# A minibinder against an Actinomycetes immunity protein

The target was the colicin immunity protein/pyocin immunity protein from Actinomycetes.

Target sequence: MGAVQLSRTEAVALVQRIMDADYATEDEADGWLDRLDRALACPSGHVCDLIYWPPERELSADEVVEQAWAYRPIAL

Starting binder sequence: SPNYSPKMLAIIEHVERTLKEIKGLGPAEAEKQRKRLVIRGRQLAMRSSEFTDDDQQALQDYIARIRAKLAQ

This is the structural model for those sequences.
């Protein structure tokens, strides 16, 4: 049985809430970041880095999700 | 002085610059940016295998300092 997945729209919404500091607790935000990494098949901390450590400029929530999808390793 | 990894030296520089920028913001935006910085620090601390003991202490000190500001 497959685990519940995040749609692209749901992922963008979660990223936007993190960027806006729109969470009740720090643990809630941490959990969303972990869930995003897992749902987007990223290493632990990758979505966090895209949000908080952008190399050149702040990314939109859409751009964060798009770049996280582009990171995915080649499964050979 | 503490024995920081090269990665942690870059993080310290970024955090210090961010804290300076926060001083120039209005109260609501400053609060938002402090909340974001706390999450950033917590996430970095969770990746402890990448950091020395000195790195971890620096992260915890920054988190505590920022939380103190949020509580005021």
């Amino acid at each position: 049985m497959g685990a519940v997945q995040l749609s692209r729209t749901e992922a963008v919404a979660l990223v936007q809430r993190i960027m806006d500091a729109d969470y009740a607790t720090e643990d809630e935000a941490d959990g969303w970041l972990d869930r995003l990494d897992r749902a987007l098949a990223c290493p632990s901390g990758h979505v966090c880095d895209l949000i908080y450590w952008p190399p050149e400029r702040e990314l939109s929530a859409d751009e964060v999700v798009e770049q996280a999808w582009a990171y995915r390793p080649i499964a050979l | 002085s503490p024995n920081y990894s090269p990665k942690m030296l870059a993080i310290i520089e970024h955090v210090e610059r961010t804290l300076k920028e926060i001083k120039g913001l209005g109260p609501a935006e400053a609060e938002k940016q402090r909340k974001r910085l706390v999450i950033r620090g917590r996430q970095l601390a969770m990746r402890s295998s990448e950091f020395t003991d000195d790195d971890q202490q620096a992260l915890q000190d920054y988190i505590a300092r920022i939380r103190a500001k949020l509580a005021q």

All structures and binding effects described here came from computation, not from measurement.

## Helix 2 and its surroundings

The first step was G41S, and with it in place the binder was predicted to bind better. Neither Gly41 nor Ser41, in binder helix 2, made steady contact with the target, so contacts did not explain the gain. Serine may have steadied the helix by replacing a flexible glycine. This variant became the template, the design on which further mutations were made.

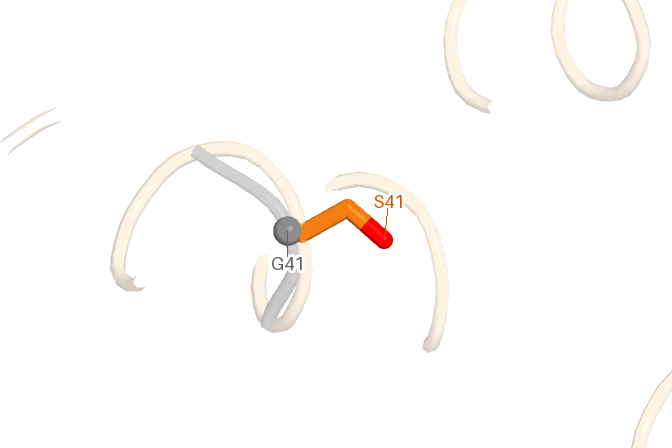
G41S, with the old side chain gray and the new one orange; target residues, blue in other close-ups, were too distant to draw. Each close-up shows one of several predicted models, with close polar atoms joined by dashes; the discussion ignores those that don't recur across predictions.

The variant carrying I11V and R42M looked, in the prediction, like a far worse binder than the template. In helix 1, binder Ile11 had only grazed target Trp53, whereas Arg42 in helix 2 had formed salt bridges with target Glu26, Asp27 and Asp30. The variant could not be placed reliably on the target and was dropped. Losing the positive charge facing this acidic patch was the likelier cause, although the mutations were not tested separately.

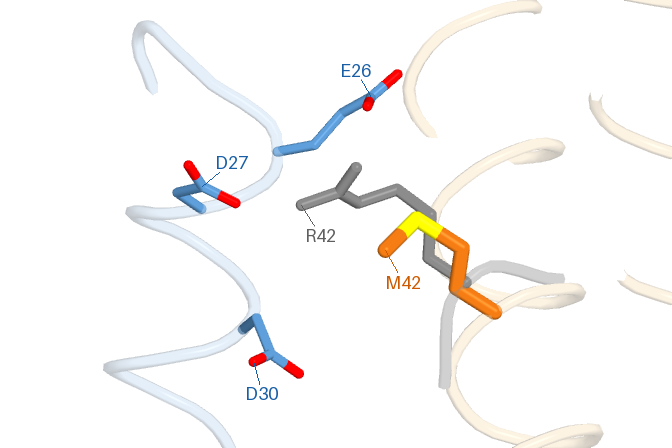
R42M beside target Glu26, Asp27 and Asp30.

The K23P mutation seemed to hurt predicted binding and was not kept. Position 23 of binder helix 1 had no steady target contact before or after. Elsewhere, binder Arg36 lost its packing against target Met19, as did binder Leu44 against target Trp53. Proline lacks the amide hydrogen used in helical bonding, so it may have disturbed the fold supporting those residues.

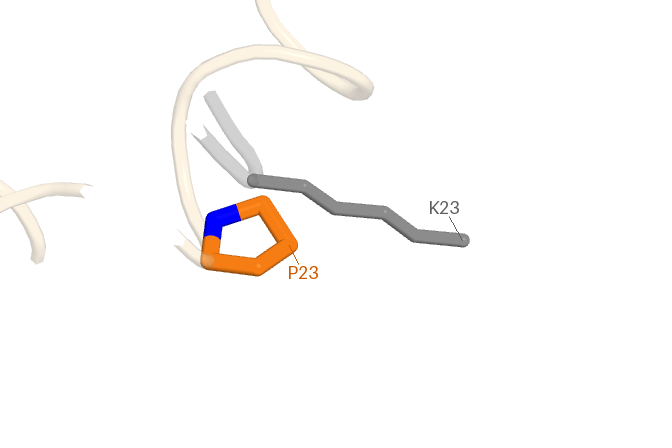
K23P, with no target residue near enough to draw.

The R36V variant fell far short of the template in modelled binding and was set aside. Arg36, in binder helix 2, had rested against target Met19 and Tyr52, hydrogen-bonded to the Met19 backbone and paired with target Glu58. Valine kept only the Tyr52 contact, and the salt bridge from binder Arg42 to target Asp27 also disappeared. A short, nonpolar side chain probably lacked both the reach and the polar tip that this site favored.

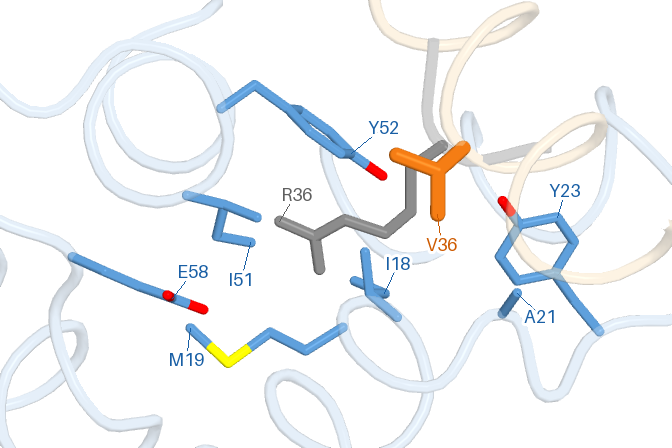
R36V among target Ile18, Met19, Ala21, Tyr23, Ile51, Tyr52 and Glu58.

## Around target Tyr52 and Trp53

With A10R and S48I, the computed interface was likely better than the template's. Ala10 in binder helix 1 had made no steady contact, but Arg10 lay against target Trp53 and Pro55 and hydrogen-bonded to the Trp53 backbone. Position 48 in helix 2 had no lasting contact as either serine or isoleucine.

Binder Lys7 also gained a salt bridge to target Asp49, and binder His14 gained packing and a hydrogen bond to the backbone at target Pro54. Salt bridges were lost from binder Arg36 to target Glu58, and from binder Arg42 and Arg67 to target Glu26. A fuller grip of helix 1 on the target loop plausibly outweighed those losses, though neither mutation could be credited alone. Both joined G41S in the template.

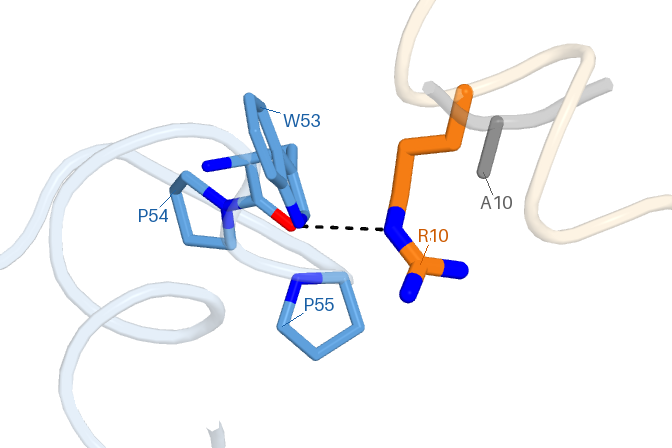
A10R beside target Trp53, Pro54 and Pro55, with the old binder laid onto the new pose.

Together, R40F and A68S lowered predicted affinity, and neither was retained. Phe40 in binder helix 2 packed against target Tyr52 and Trp53 as arginine had, while position 68 in helix 3 stayed out of steady contact. However, the hydrogen bond from binder His14 moved from the backbone of target Pro54 to that of Tyr52. Binder Lys7 also lost target Asp49, and binder Arg10 lost target Pro55, suggesting a less favorable seat for helix 1.

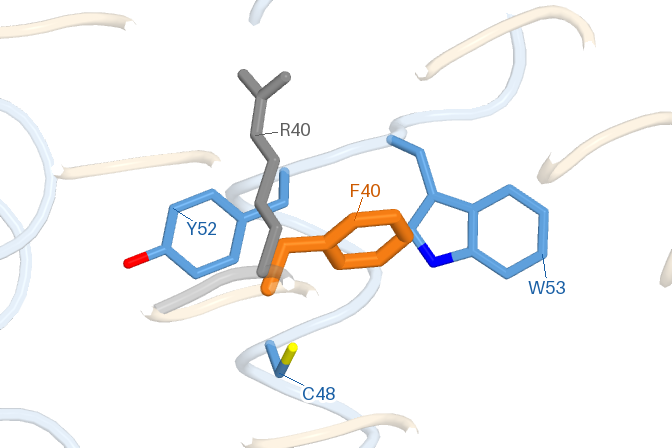
R40F beside target Cys48, Tyr52 and Trp53.

With I39V and R40G in helix 2, the binder was predicted to bind worse, so the template stood. Val39 preserved isoleucine's contacts with target Tyr23, Glu26, Ala29 and Tyr52, but Gly40 scarcely reached target Tyr52 and Trp53. Binder Val15 gained packing against Trp53 while binder Arg10 lost it, and binder His14 let go of target Pro54. Stripping the side chain from position 40 seemed the larger disturbance, though the smaller valine may have contributed.

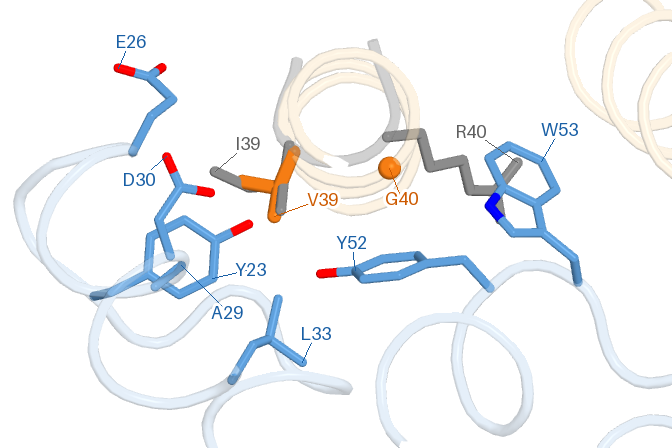
I39V and R40G with target Tyr23, Glu26, Ala29, Asp30, Leu33, Tyr52 and Trp53.

## The ends and middle of helix 2

The R47A variant looked like a much poorer binder than the template when modelled, and was discarded. Binder Arg47 had lain against target Gly45 and formed a salt bridge with target Asp49. With alanine, no dependable bound arrangement emerged. Since this was a lone mutation, it suggested that the long, positive side chain anchored this end of the helix.

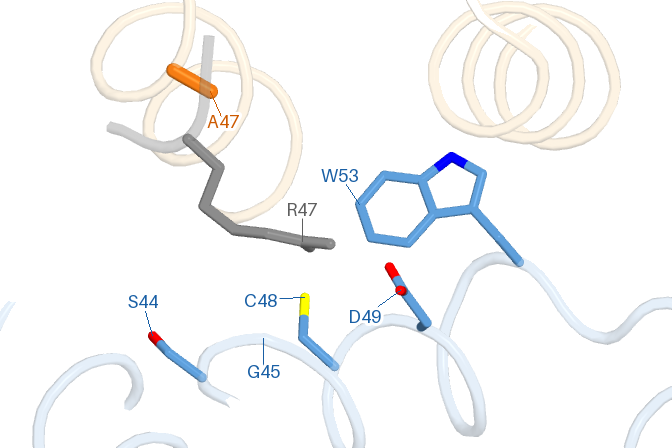
R47A near target Ser44, Gly45, Cys48, Asp49 and Trp53.

The next step, K32A, appeared to hurt predicted binding severely and was also discarded. Toward the other end of helix 2, binder Lys32 had packed against target Asp20 and paired with its charge. Alanine merely brushed target Ala21. Binder Arg10 also lost its hold on target Trp53, and binder His14 its hydrogen bond to target Pro54, so the charge pair may have helped to orient the whole binder.

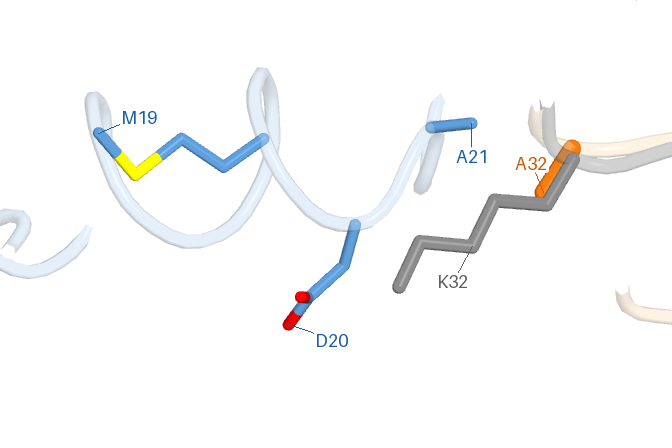
K32A beside target Met19, Asp20 and Ala21.

The R40L variant underperformed the template in computed binding and did not replace it. Leucine retained target Tyr52 but no longer reached Trp53. Binder His14 shifted from target Pro54 to Tyr52, and binder Arg36 stopped packing against target Met19. This step isolated position 40 and suggested that hydrophobic bulk was insufficient there. Arginine may have helped to align the target loop with helix 1, since the His14 bond to Pro54 was also absent in the phenylalanine and glycine variants above.

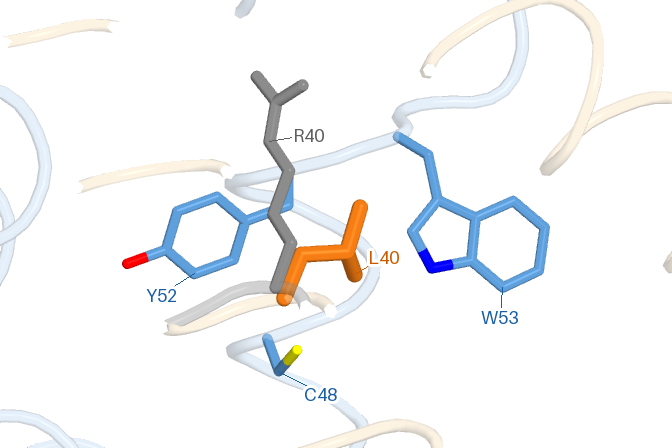
R40L beside target Cys48, Tyr52 and Trp53.

For R40G with L44P, the predicted interface was likely far worse than that of the template, which stayed unchanged. Binder Gly40 made a backbone hydrogen bond to target Trp53 in place of arginine's packing against Tyr52 and Trp53, and Pro44 lost leucine's contact with Trp53. Binder Arg42 regained its salt bridge to target Glu26, but binder Lys7 and Arg10 lost contacts. Besides uncovering the aromatic patch, glycine and proline one turn apart probably weakened helix 2.

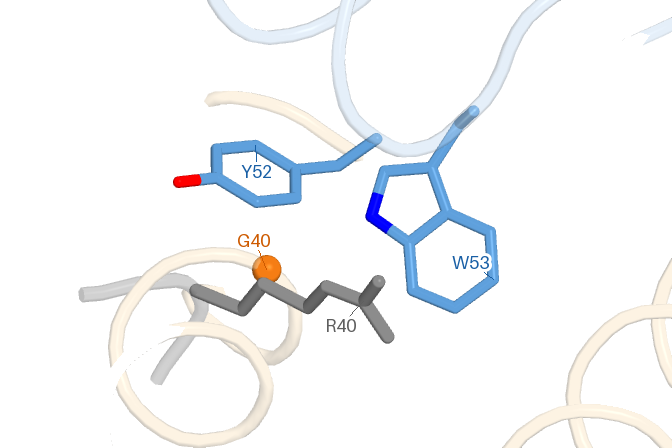
R40G beside target Tyr52 and Trp53.

The effect of Q43Y was to lower expected affinity sharply, and it was not carried forward. Gln43 in binder helix 2 had hydrogen-bonded to target Asp30 while fitting against target Leu33 and Cys48. Tyrosine kept that packing and added target Gly45, but lost the hydrogen bond. Binder Arg40 gained a bond to the backbone of target Tyr52, while binder Arg10 came away from target Trp53 and Pro55. The site seemed to prefer a slim hydrogen-bond donor to a bulky ring.

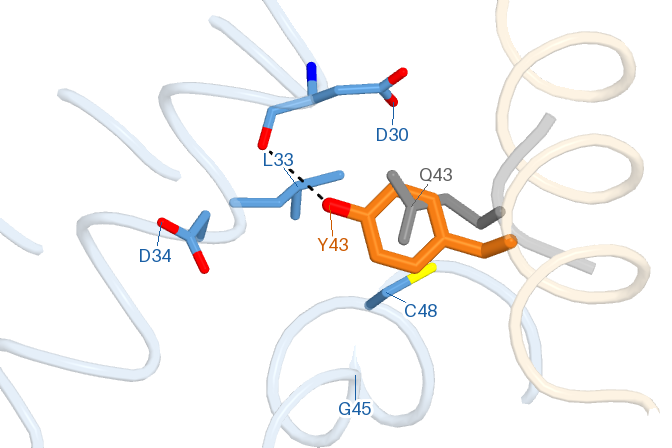
Q43Y among target Asp30, Leu33, Asp34, Gly45 and Cys48.

## The target's loops and acidic surface

With R10L and K35Y in place, the binder was predicted to bind far worse, and both were dropped. Arg10 in helix 1 had bonded to the backbone of target Trp53. Lys35 in helix 2 had packed against target Ala21 and Tyr23 and made hydrogen bonds with both. The variant had no trustworthy placement on the target, so the loss could not be apportioned. Each mutation removed a flexible, positive donor, a kind well suited to exposed loop carbonyls.

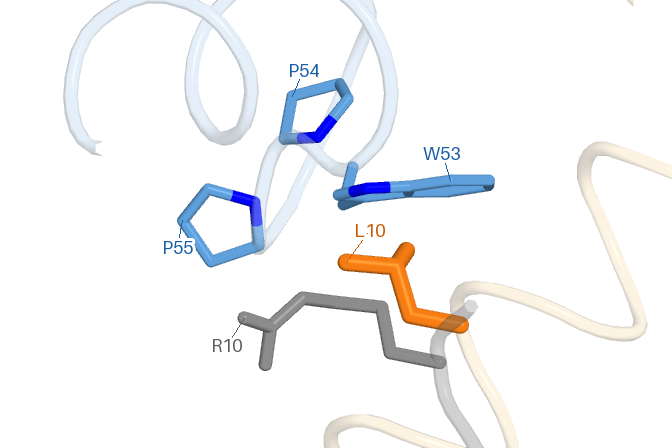
R10L beside target Trp53, Pro54 and Pro55.

The variant combining K35A and R47N looked far weaker than the template in predicted binding and was rejected. It gave no reliable complex either. These helix 2 mutations removed the lysine that reached the backbone of target Ala21 and the arginine that paired with target Asp49. Asparagine is polar but short and neutral, so, in light of R47A, position 47 might have accounted for the loss alone. The cost of K35A remained unresolved.

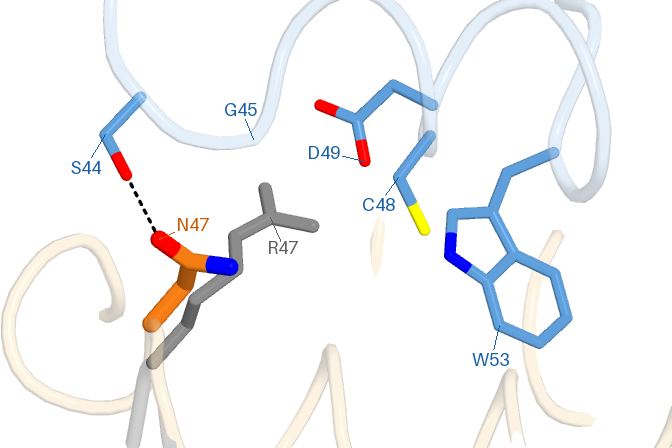
R47N near target Ser44, Gly45, Cys48, Asp49 and Trp53.

The pairing of Q43E and M46K seemed to hurt modelled binding greatly and was not adopted. In helix 2, binder Glu43 kept target Cys48 but lost Leu33 and the hydrogen bond to Asp30. Binder Met46 had rested on that same aspartate, whereas Lys46 found no steady partner despite its complementary charge. Binder Lys7 and Arg10 lost contacts too. Repulsion between Glu43 and target Asp30 was a plausible cause, though not an isolated one.

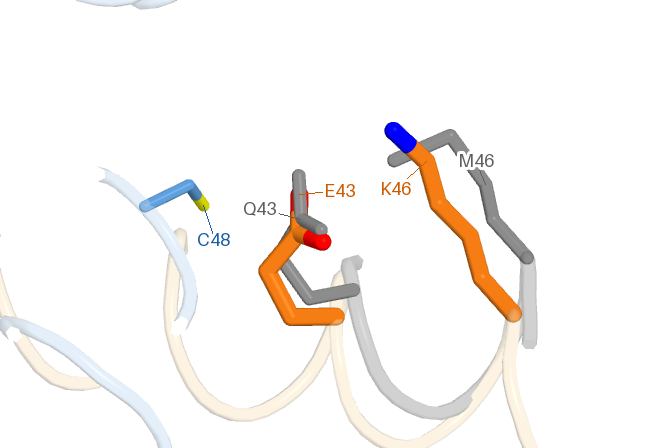
Q43E and M46K with target Cys48, the old binder laid onto the new pose.

The variant with R40N and L44F trailed the template in predicted binding and was not kept. In helix 2, binder Asn40 touched target Tyr52 but not Trp53, while Phe44 packed against Trp53 as leucine had. Salt bridges returned from binder Arg36 to target Glu58 and from binder Arg42 and Arg67 to target Glu26. Yet binder Lys7 lost target Asp49, and binder Arg10 lost its bond to target Trp53 and its packing against Pro55. The restored bridges apparently did not compensate.

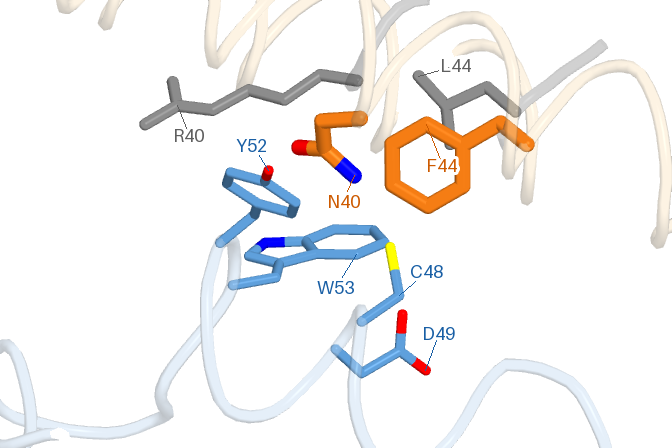
R40N and L44F beside target Cys48, Asp49, Tyr52 and Trp53.

## The interface as a whole

The best design carried G41S, A10R and S48I. It was predicted to bind better than the starting design, with a confidently modelled interface.

Final binder sequence: SPNYSPKMLRIIEHVERTLKEIKGLGPAEAEKQRKRLVIRSRQLAMRISEFTDDDQQALQDYIARIRAKLAQ

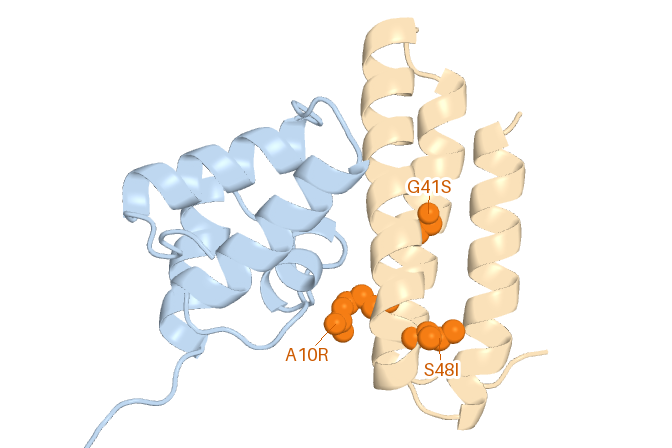
The final complex, with the target pale blue, the binder pale orange and the side chains changed by A10R, G41S and S48I as orange spheres.

The predictions favored long, positive side chains along binder helix 2. Single mutations gave the clearest evidence for Lys32 at target Asp20, Arg36 at target Met19 and Tyr52, Arg40 across target Tyr52 and Trp53, and Arg47 at target Asp49. Support for binder Lys35 and Arg42 came only from paired mutations. Binder position 43 was best served by glutamine, a neutral donor to target Asp30, while binder Ile39 and Leu44 supplied nonpolar packing. In helix 1, the favored arrangement set Arg10 and His14 against the target loop from Trp53 to Pro55.

The predictions disfavored shortening or neutralizing the positive anchors, placing a ring or an acid at binder position 43, and introducing proline into the helices. They also preferred serine to glycine at binder position 41, a sign that residues without steady target contact deserved attention too.